Researcher: The target is dephospho-CoA kinase: MLKVGLTGGIGAGKSEVSRLLVEYGAVLIDADRVAREVVAPGTPGLAAVVEAFGPEILAPDGSLDRPRLGALVFNDPDKLALLNSIVHPLVGARSRALEQAAAEDAVVVHDVPLLTENGLAPLYDVVVVVDVAPETQLDRLVRLRGMTEEDARARMAAQATREERRKIADIVIDNDVPLEQLRRRVREVWEELVRRAHAAAPAARSAEPEATGGASEQTPQE

The starting nanobody, numbered sequentially along its chain, is: QVQLQESGGGLVQAGGSLRLSCAASGTTVSINIMGWYRQAPGKERELVASITSGGRTNYADSVKGRFTISRDNAKNTVYLQMNSLKPEDTAVYYCAVAIRLYPDGVDYRLYWGQGTQVTVSS

Predicted starting complex, target first:
């Protein structure tokens, strides 16, 4: 199994690349979706959080009011520790279950929007960055998302720079190109990832320590 | 590595003003909850002010109307503007960040700066 971290700046088109990788055979793990799902309405995770913090941390629709919960636990470090003791094991267990359900030679792609900003590169065997020029990011955010130029620039400035993302990348996918060229590039990247997954499978069975999911996981390599 | 560097502390007369700065590295201030705590001699560390990723602010009752938290995302910096300072505001002021590992998650890590001394003379 090859553990791939996929990231890119706002407006870079990471979702298009992930969709193509899935079309070619990647197992996609949306890291943000996993983190959301473990505390979704109707889950044991949400029930545990409500038991610990009371129902006032719920929005009217029964989901977590994340800004309210975040502010509450920031204002009280003991509550922060309690929240983490509930949520961290759930995220880890869900991530491991998804990875273990994959084939031994699978390419498992984690969609991680904040991979660069939170220093998560060591958690992955390969980091793939979807890249566009800042001018292209701005243009797409304004024309396609309907943002003002000022808001688009502010959101770009709140993220890691293009240079910072490229610095951690093992593979860069340029999305300043027509869709046909993007498809060809993503197929090339897919074939490389498959080769790496195949090369790692026999060695991983004999030498690799068991990987754990989540932010505190070891790298799969020992 | 997440690092928080406070500056702007010092000695000031009662009624005066100071602006504290917290420059962050290894994390992005705009996507995290940032804030200021203080610890006076012989007292527990207490929240002074916080700002969420969405820009919602919170203040301790003792500083409401006198202190303002803000951030500059381009400089990756959080500020505490302290006006109408009183001797009871004398403390070590700590910058803090609660980092979410995932945007839609609720698993946080808390990091602290080394602190900066604020002394308000009568």
């Amino acid at each position: 199994m090859l553990k791939v971290g996929l990231t890119g700046g706002i407006g870079a088109g990471k979702s298009e690349v992930s969709r193509l990788l899935v079309e070619y055979g990647a197992v996609l793990i949306d890291a943000d979706r996993v983190a959301r799902e473990v505390v979704a309405p109707g889950t044991p995770g949400l029930a545990a959080v409500v038991e610990a913090f009371g129902p006032e941390i719920l929005a009217p629709d029964g989901s977590l009011d994340r800004p309210r919960l975040g502010a509450l636990v920031f204002n009280d470090p003991d509550k922060l520790a309690l929240l983490n003791s509930i949520v961290h094991p759930l995220v880890g267990a869900r991530s491991r279950a998804l990875e273990q359900a994959a084939a031994e030679d699978a390419v498992v792609v984690h969609d991680v929007p904040l991979l660069t900003e939170n220093g998560l590169a060591p958690l992955y065997d390969v980091v793939v960055v979807v890249d566009v020029a800042p001018e292209t990011q701005l243009d797409r955010l304004v024309r396609l998302r309907g943002m003002t130029e000022e808001d688009a620039r502010a959101r770009m400035a709140a993220q890691a720079t293009r240079e910072e993302r490229r610095k951690i990348a093992d593979i860069v996918i340029d999305n300043d190109v027509p869709l046909e060229q993007l498809r060809r590039r993503v197929r090339e990247v897919w074939e490389e990832l498959v080769r790496r997954a195949h090369a790692a499978a026999p060695a991983a069975r004999s030498a690799e320590p068991e990987a754990t999911g989540g932010a505190s996981e070891q790298t799969p390599q020992e | 590595q997440v690092q928080l560097q406070e500056s702007g502390g010092g000695l000031v007369q009662a009624g005066g003003s100071l602006r504290l700065s917290c420059a962050a590295s290894g994390t992005t201030v705009s996507i995290n909850i940032m804030g200021w705590y203080r610890q006076a001699p012989g007292k527990e560390r207490e929240l002074v002010a916080s700002i969420t990723s969405g820009g919602r602010t919170n203040y301790a009752d003792s500083v409401k109307g006198r202190f303002t938290i803000s951030r500059d995302n381009a400089k990756n910096t959080v500020y505490l503007q302290m006006n109408s300072l009183k001797p009871e505001d004398t403390a070590v002021y700590y910058c803090a960040v609660a980092i979410r590992l995932y945007p839609d998650g609720v698993d946080y890590r808390l990091y602290w700066g080394q602190g900066t001394q604020v002394t308000v003379s009568s």

Modeller: All structures and effects here come from computation, with none measured by experiment.

Researcher: What does A98W/Y102I do to the nanobody?

Modeller: Both positions are in CDR3, where Ala98 rests against the target's Phe74 and Tyr102 against its Ala31, Asp32 and Ala35. Computed binding goes down sharply, and the mutant has no reliable pose. Tryptophan may be too bulky, or isoleucine may poorly replace a flat aromatic ring; the pair cannot tell us which.

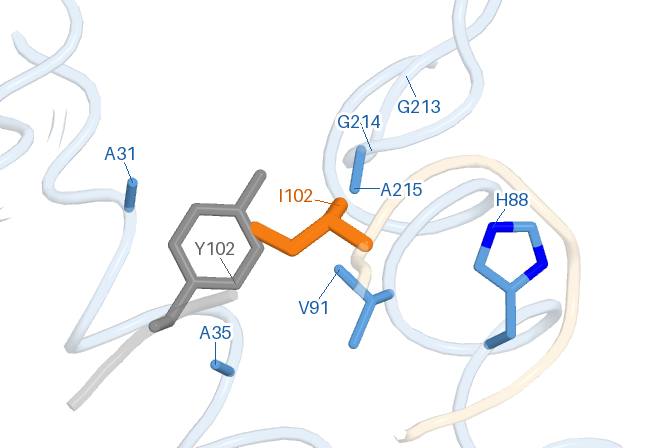
Y102I overlaid on the earlier pose near Ala31 and Ala35, with the old side chain gray, the new one orange and target residues blue. These views use one predicted model apiece and draw its polar contacts as dashes; some don't hold up in repeat predictions, and the text doesn't count them.

Researcher: And M34V/A98T?

Modeller: Met34 in CDR1 only grazes the target's Phe74, which Ala98 also contacts. The predicted effect is negative, and the binding mode becomes uncertain. Both new residues branch close to the backbone, which might crowd this spot, and threonine brings a polar hydroxyl toward a hydrophobic ring.

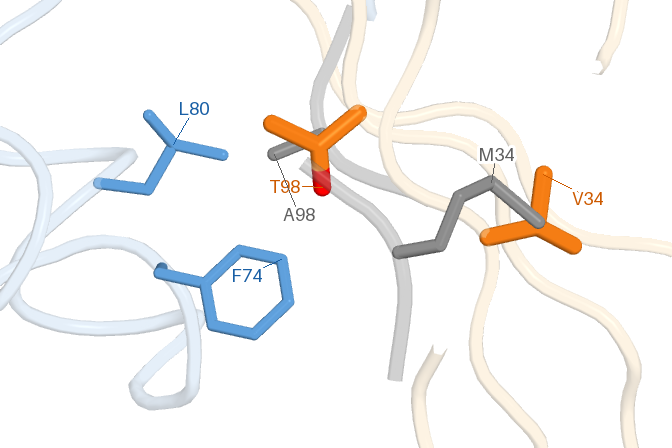
M34V and A98T beside the target's Phe74 and Leu80.

Researcher: How does T27K/V106F fare?

Modeller: Thr27 in CDR1 brushes the target's Glu117 and Asn118. Val106 in CDR3 sits among its Val39, Leu64, Arg66, Leu69, Leu83 and Val87. This pair is predicted to strengthen binding and becomes the working design. Lys27 lies against Glu117 and forms a salt bridge with Glu164. Phe106 keeps Val39, Leu64, Arg66 and Leu69 but leaves Leu83 and Val87. The binder's Val29 also gains a backbone hydrogen bond to the target's Ala158, while Ser30 loses its own. A positive charge among glutamates and a larger ring in a hydrophobic pocket could both contribute.

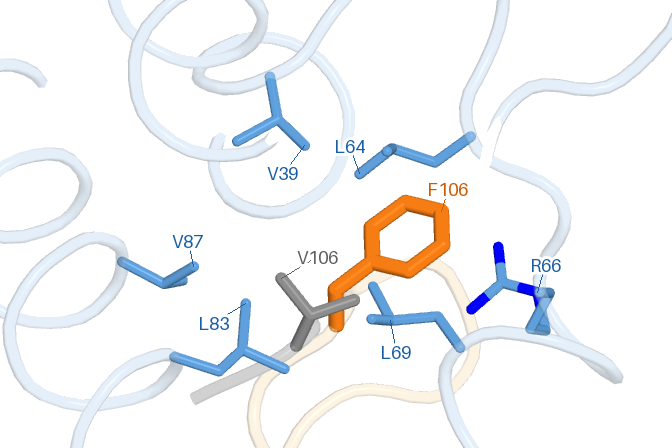
V106F among the target's Val39, Leu64, Arg66 and Leu69.

Researcher: What about L101Y/L110I, both in CDR3?

Modeller: Leu101 touches the target's Asn118 and hydrogen-bonds to it through the backbone, while Leu110 covers its Phe74, Pro77 and Leu80. The mutant is inferior to the working design by the score. Tyr101 keeps the hydrogen bond, but its side chain meets Leu120 and Ser216 instead. Ile110 loses Pro77, as does the binder's Tyr37, and the binder's Tyr108 loses Leu80. Looser packing over that hydrophobic patch may explain the drop.

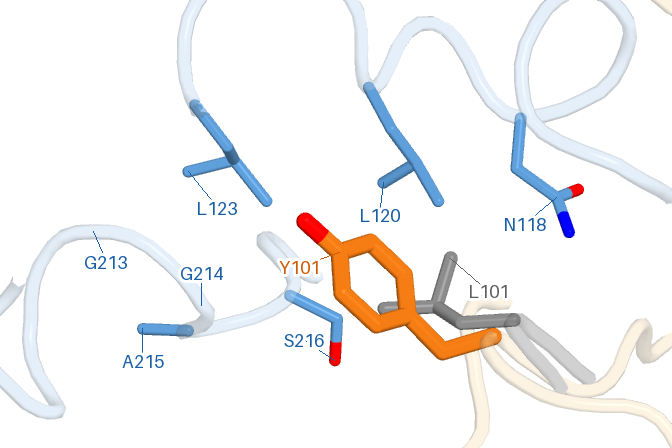
L101Y near the target's Asn118, Leu120 and Ser216.

Researcher: What happens with K27T/Y102A?

Modeller: In the working design, Lys27 contacts the target's Glu117 and pairs with Glu164, and Tyr102 lies on its Ala31, Ala35 and Leu120. The predicted effect is strongly negative, with no dependable placement of the binder. Threonine cannot make the salt bridge, but the starting design managed with it, so I suspect the lost tyrosine ring matters more.

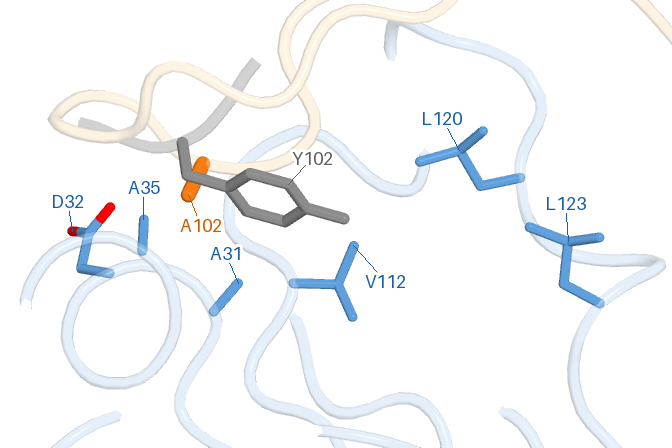
Y102A near the target's Ala31, Ala35 and Leu120.

Researcher: And S50F/Y102R?

Modeller: Ser50 in CDR2 touches the target's Phe74 and hydrogen-bonds to Asn75, while Tyr102 has the contacts just described. Computed binding falls steeply, and the pose is unresolved. Phenylalanine removes the hydrogen-bonding hydroxyl and may crowd Phe74, and charged arginine probably suits Tyr102's largely nonpolar surroundings poorly.

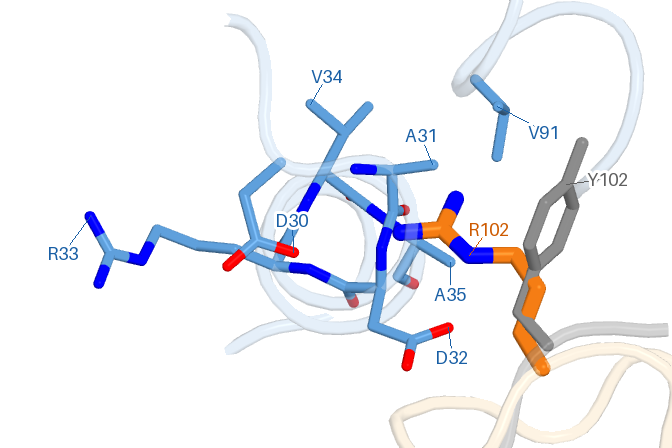
Y102R overlaid on the earlier pose near the target's Ala31, Asp32 and Ala35.

Researcher: What does G105Y/R109Q do?

Modeller: Both are in CDR3. Gly105 makes a backbone hydrogen bond to the target's Arg66, and Arg109 has no consistent partner on the target. The mutant is far inferior by the score and settles into no clear pose. Glycine may permit a turn or a close approach that tyrosine blocks, although Arg109 could have an indirect role.

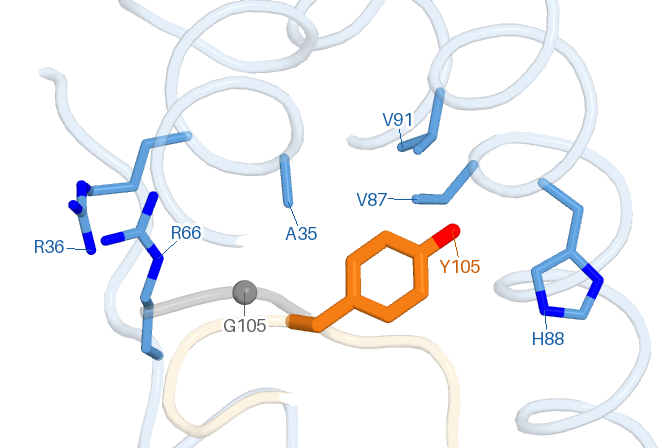
G105Y near the target's Ala35, Arg36 and Arg66.

Researcher: How about N58Y/G105L?

Modeller: Asn58 in CDR2 makes only a glancing contact with the target's Asn75, and Gly105 bonds to its Arg66. These substitutions are predicted to weaken binding greatly, leaving the complex poorly defined. The result recurs with a different side chain and a different accompanying substitution, which suggests that position 105 has little room.

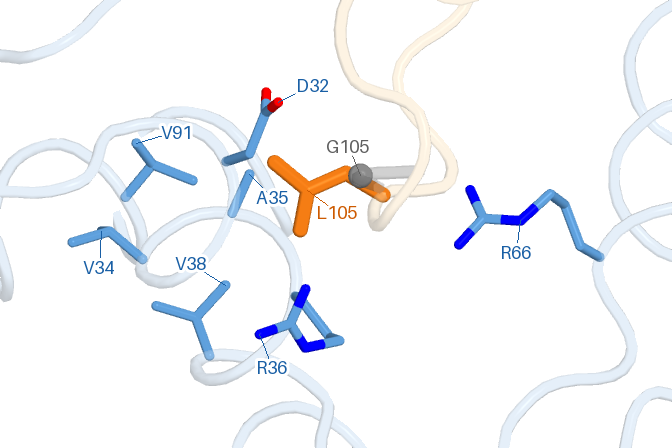
G105L overlaid on the earlier pose near the target's Ala35, Arg36 and Arg66.

Researcher: What comes of A98L/P103M?

Modeller: Ala98 touches the target's Phe74, and Pro103, also in CDR3, rests on its Asp32 and Leu114. Computed binding goes up, making this the working design. Leu98 reaches Gly70, Val73, Phe74 and Leu80, while the binder's Tyr108 gives up Gly70 and Leu80. Met103 keeps proline's partners and adds a backbone hydrogen bond to Asp32, plausibly through the amide hydrogen that proline lacks. The binder's Arg100 also no longer sits close to the like-charged Arg66. Leucine may fill the hollow without tryptophan's bulk or threonine's polarity, but neither substitution can take sole credit.

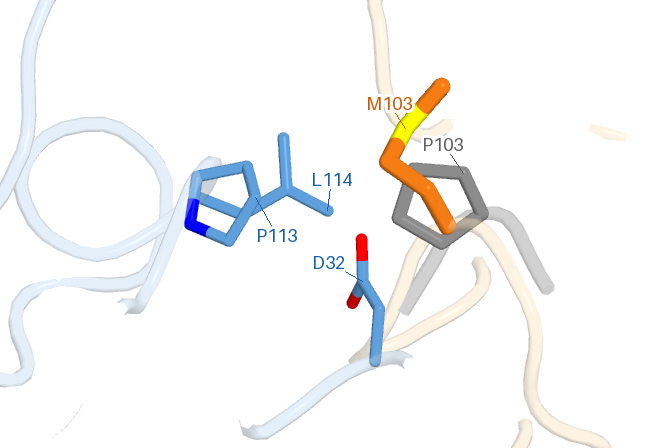
P103M beside the target's Asp32, Pro113 and Leu114.

Researcher: And Y108L/Y111H?

Modeller: In CDR3, Tyr108 leans on the target's Leu83 and makes a backbone hydrogen bond to Asn84, while Tyr111 touches the target's last residue, Glu222. The predicted effect is negative. Leu108 retains the hydrogen bond but loses Leu83, and His111 finds no lasting contact. The smaller side chains probably cover less of the target.

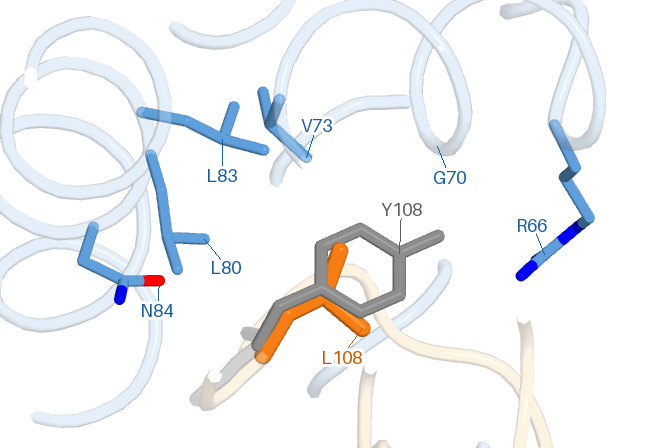
Y108L near the target's Leu80, Leu83 and Asn84.

Researcher: What about I33L/D107T?

Modeller: Ile33 in CDR1 lies against the target's Gly70, Ala71 and Phe74. Asp107 in CDR3 skims its Asn84, Val87 and His88. The mutant is superior by the score and becomes the working design. Leu33 keeps the same partners, and Thr107 lightly touches Val87 and Val91. The binder's Asp104 trades a backbone hydrogen bond to Arg66 for a salt bridge, and is no longer close to the target's Asp32 charge. Better charge pairing, or removing a carboxylate from beside a valine, may help, though the contacts at the substituted positions explain little.

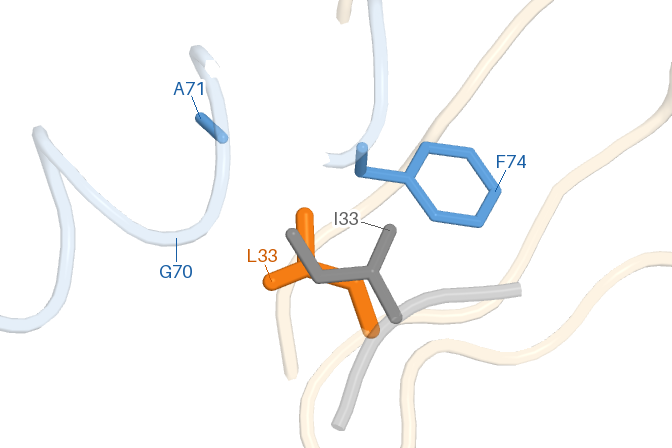
I33L against the target's Gly70, Ala71 and Phe74.

Researcher: How does T28I/I99V compare?

Modeller: Thr28 in CDR1 shares a backbone hydrogen bond with the target's Ala158, and Ile99 in CDR3 just reaches its Asn118. Computed binding is essentially unchanged, so the working design stays. Ile28 rests against Ala158 without that bond, and Val99 remains marginal. The binder's Leu110 gains the target's Leu80 while Tyr37 loses its packing against Phe74, so gains and losses may cancel.

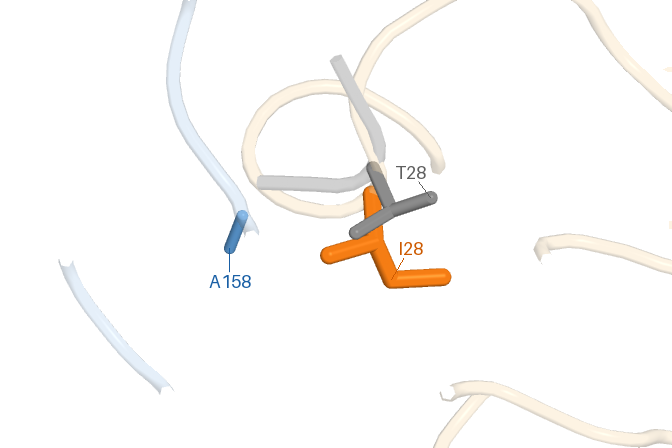
T28I next to the target's Ala158.

Researcher: And T28M/G105Y?

Modeller: These residues make backbone hydrogen bonds, Thr28 to the target's Ala158 and Gly105 to its Arg66. Computed binding goes down a long way, and no trustworthy pose emerges. Position 28 tolerated isoleucine, whereas every mutant replacing Gly105 scores far lower, so tyrosine is the likelier cause.

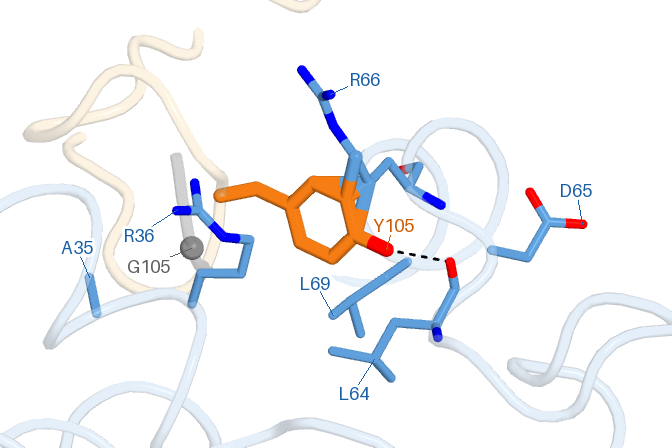
G105Y near the target's Arg36, Leu64 and Arg66.

Researcher: What does N58D/F106Q do?

Modeller: Asn58 sits at the edge of the target's Asn75, and Phe106 nestles among its Val39, Leu64, Arg66 and Leu69. The pair is predicted to weaken binding severely, and the binder's position becomes uncertain. Polar glutamine probably fits poorly in a pocket that accepts valine or phenylalanine, though the new charge at 58 could contribute.

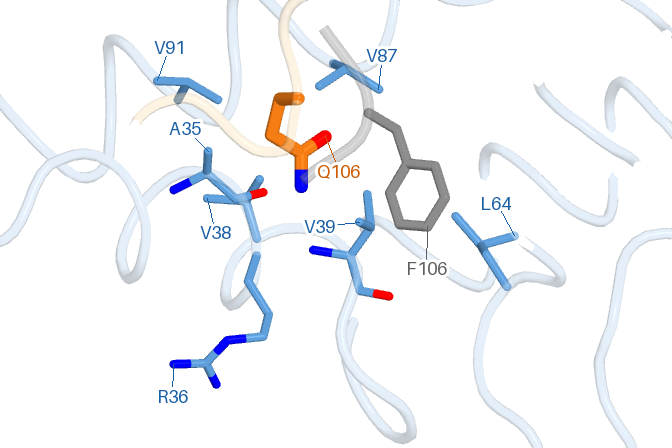
F106Q overlaid on the earlier pose near the target's Val39, Leu64 and Val87.

Researcher: Which design is best overall?

Modeller: The one carrying T27K/I33L/A98L/P103M/V106F/D107T. It is far superior to the start by the score, and its interface is confidently predicted.

Its sequence is: QVQLQESGGGLVQAGGSLRLSCAASGKTVSINLMGWYRQAPGKERELVASITSGGRTNYADSVKGRFTISRDNAKNTVYLQMNSLKPEDTAVYYCAVLIRLYMDGFTYRLYWGQGTQVTVSS

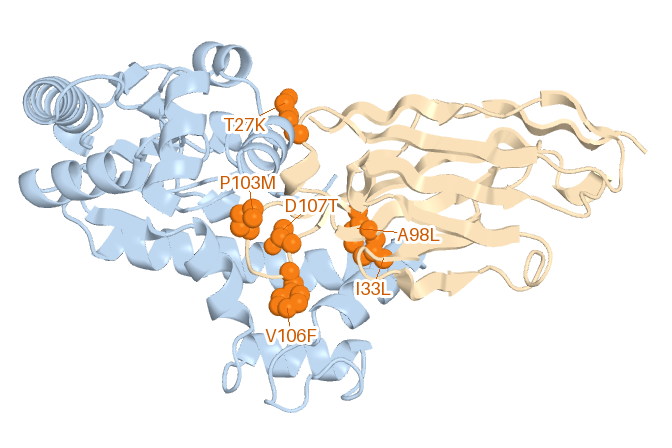
The final complex, with the target pale blue, the binder pale orange and side chains that differ from the start as orange spheres.

Researcher: What does this target want from a binder?

Modeller: The predictions favor a close, mostly hydrophobic fit around the target's Phe74, supplied by the binder's Leu33, Tyr37, Leu47, Leu98 and Leu110, with small Ser50 bonding to Asn75. In CDR3 they favor an aromatic ring at 102 over the target's Ala31 and Ala35, glycine at 105, a hydrophobic side chain at 106 for the Val39, Leu64 and Leu69 pocket, and tyrosine at 108 against Leu83.

Polar contacts complete the modelled interface: the binder's Lys27 pairs with Glu164 and its Asp104 with Arg36 and Arg66, while its backbone bonds to the target's Asp32, Asn118 and Ala158. The predictions argue against any bulk at 105, losing the ring at 102, very large residues at 50 or 98, and polar ones at 98 or 106. Because substitutions came in pairs, each single-position preference remains an inference.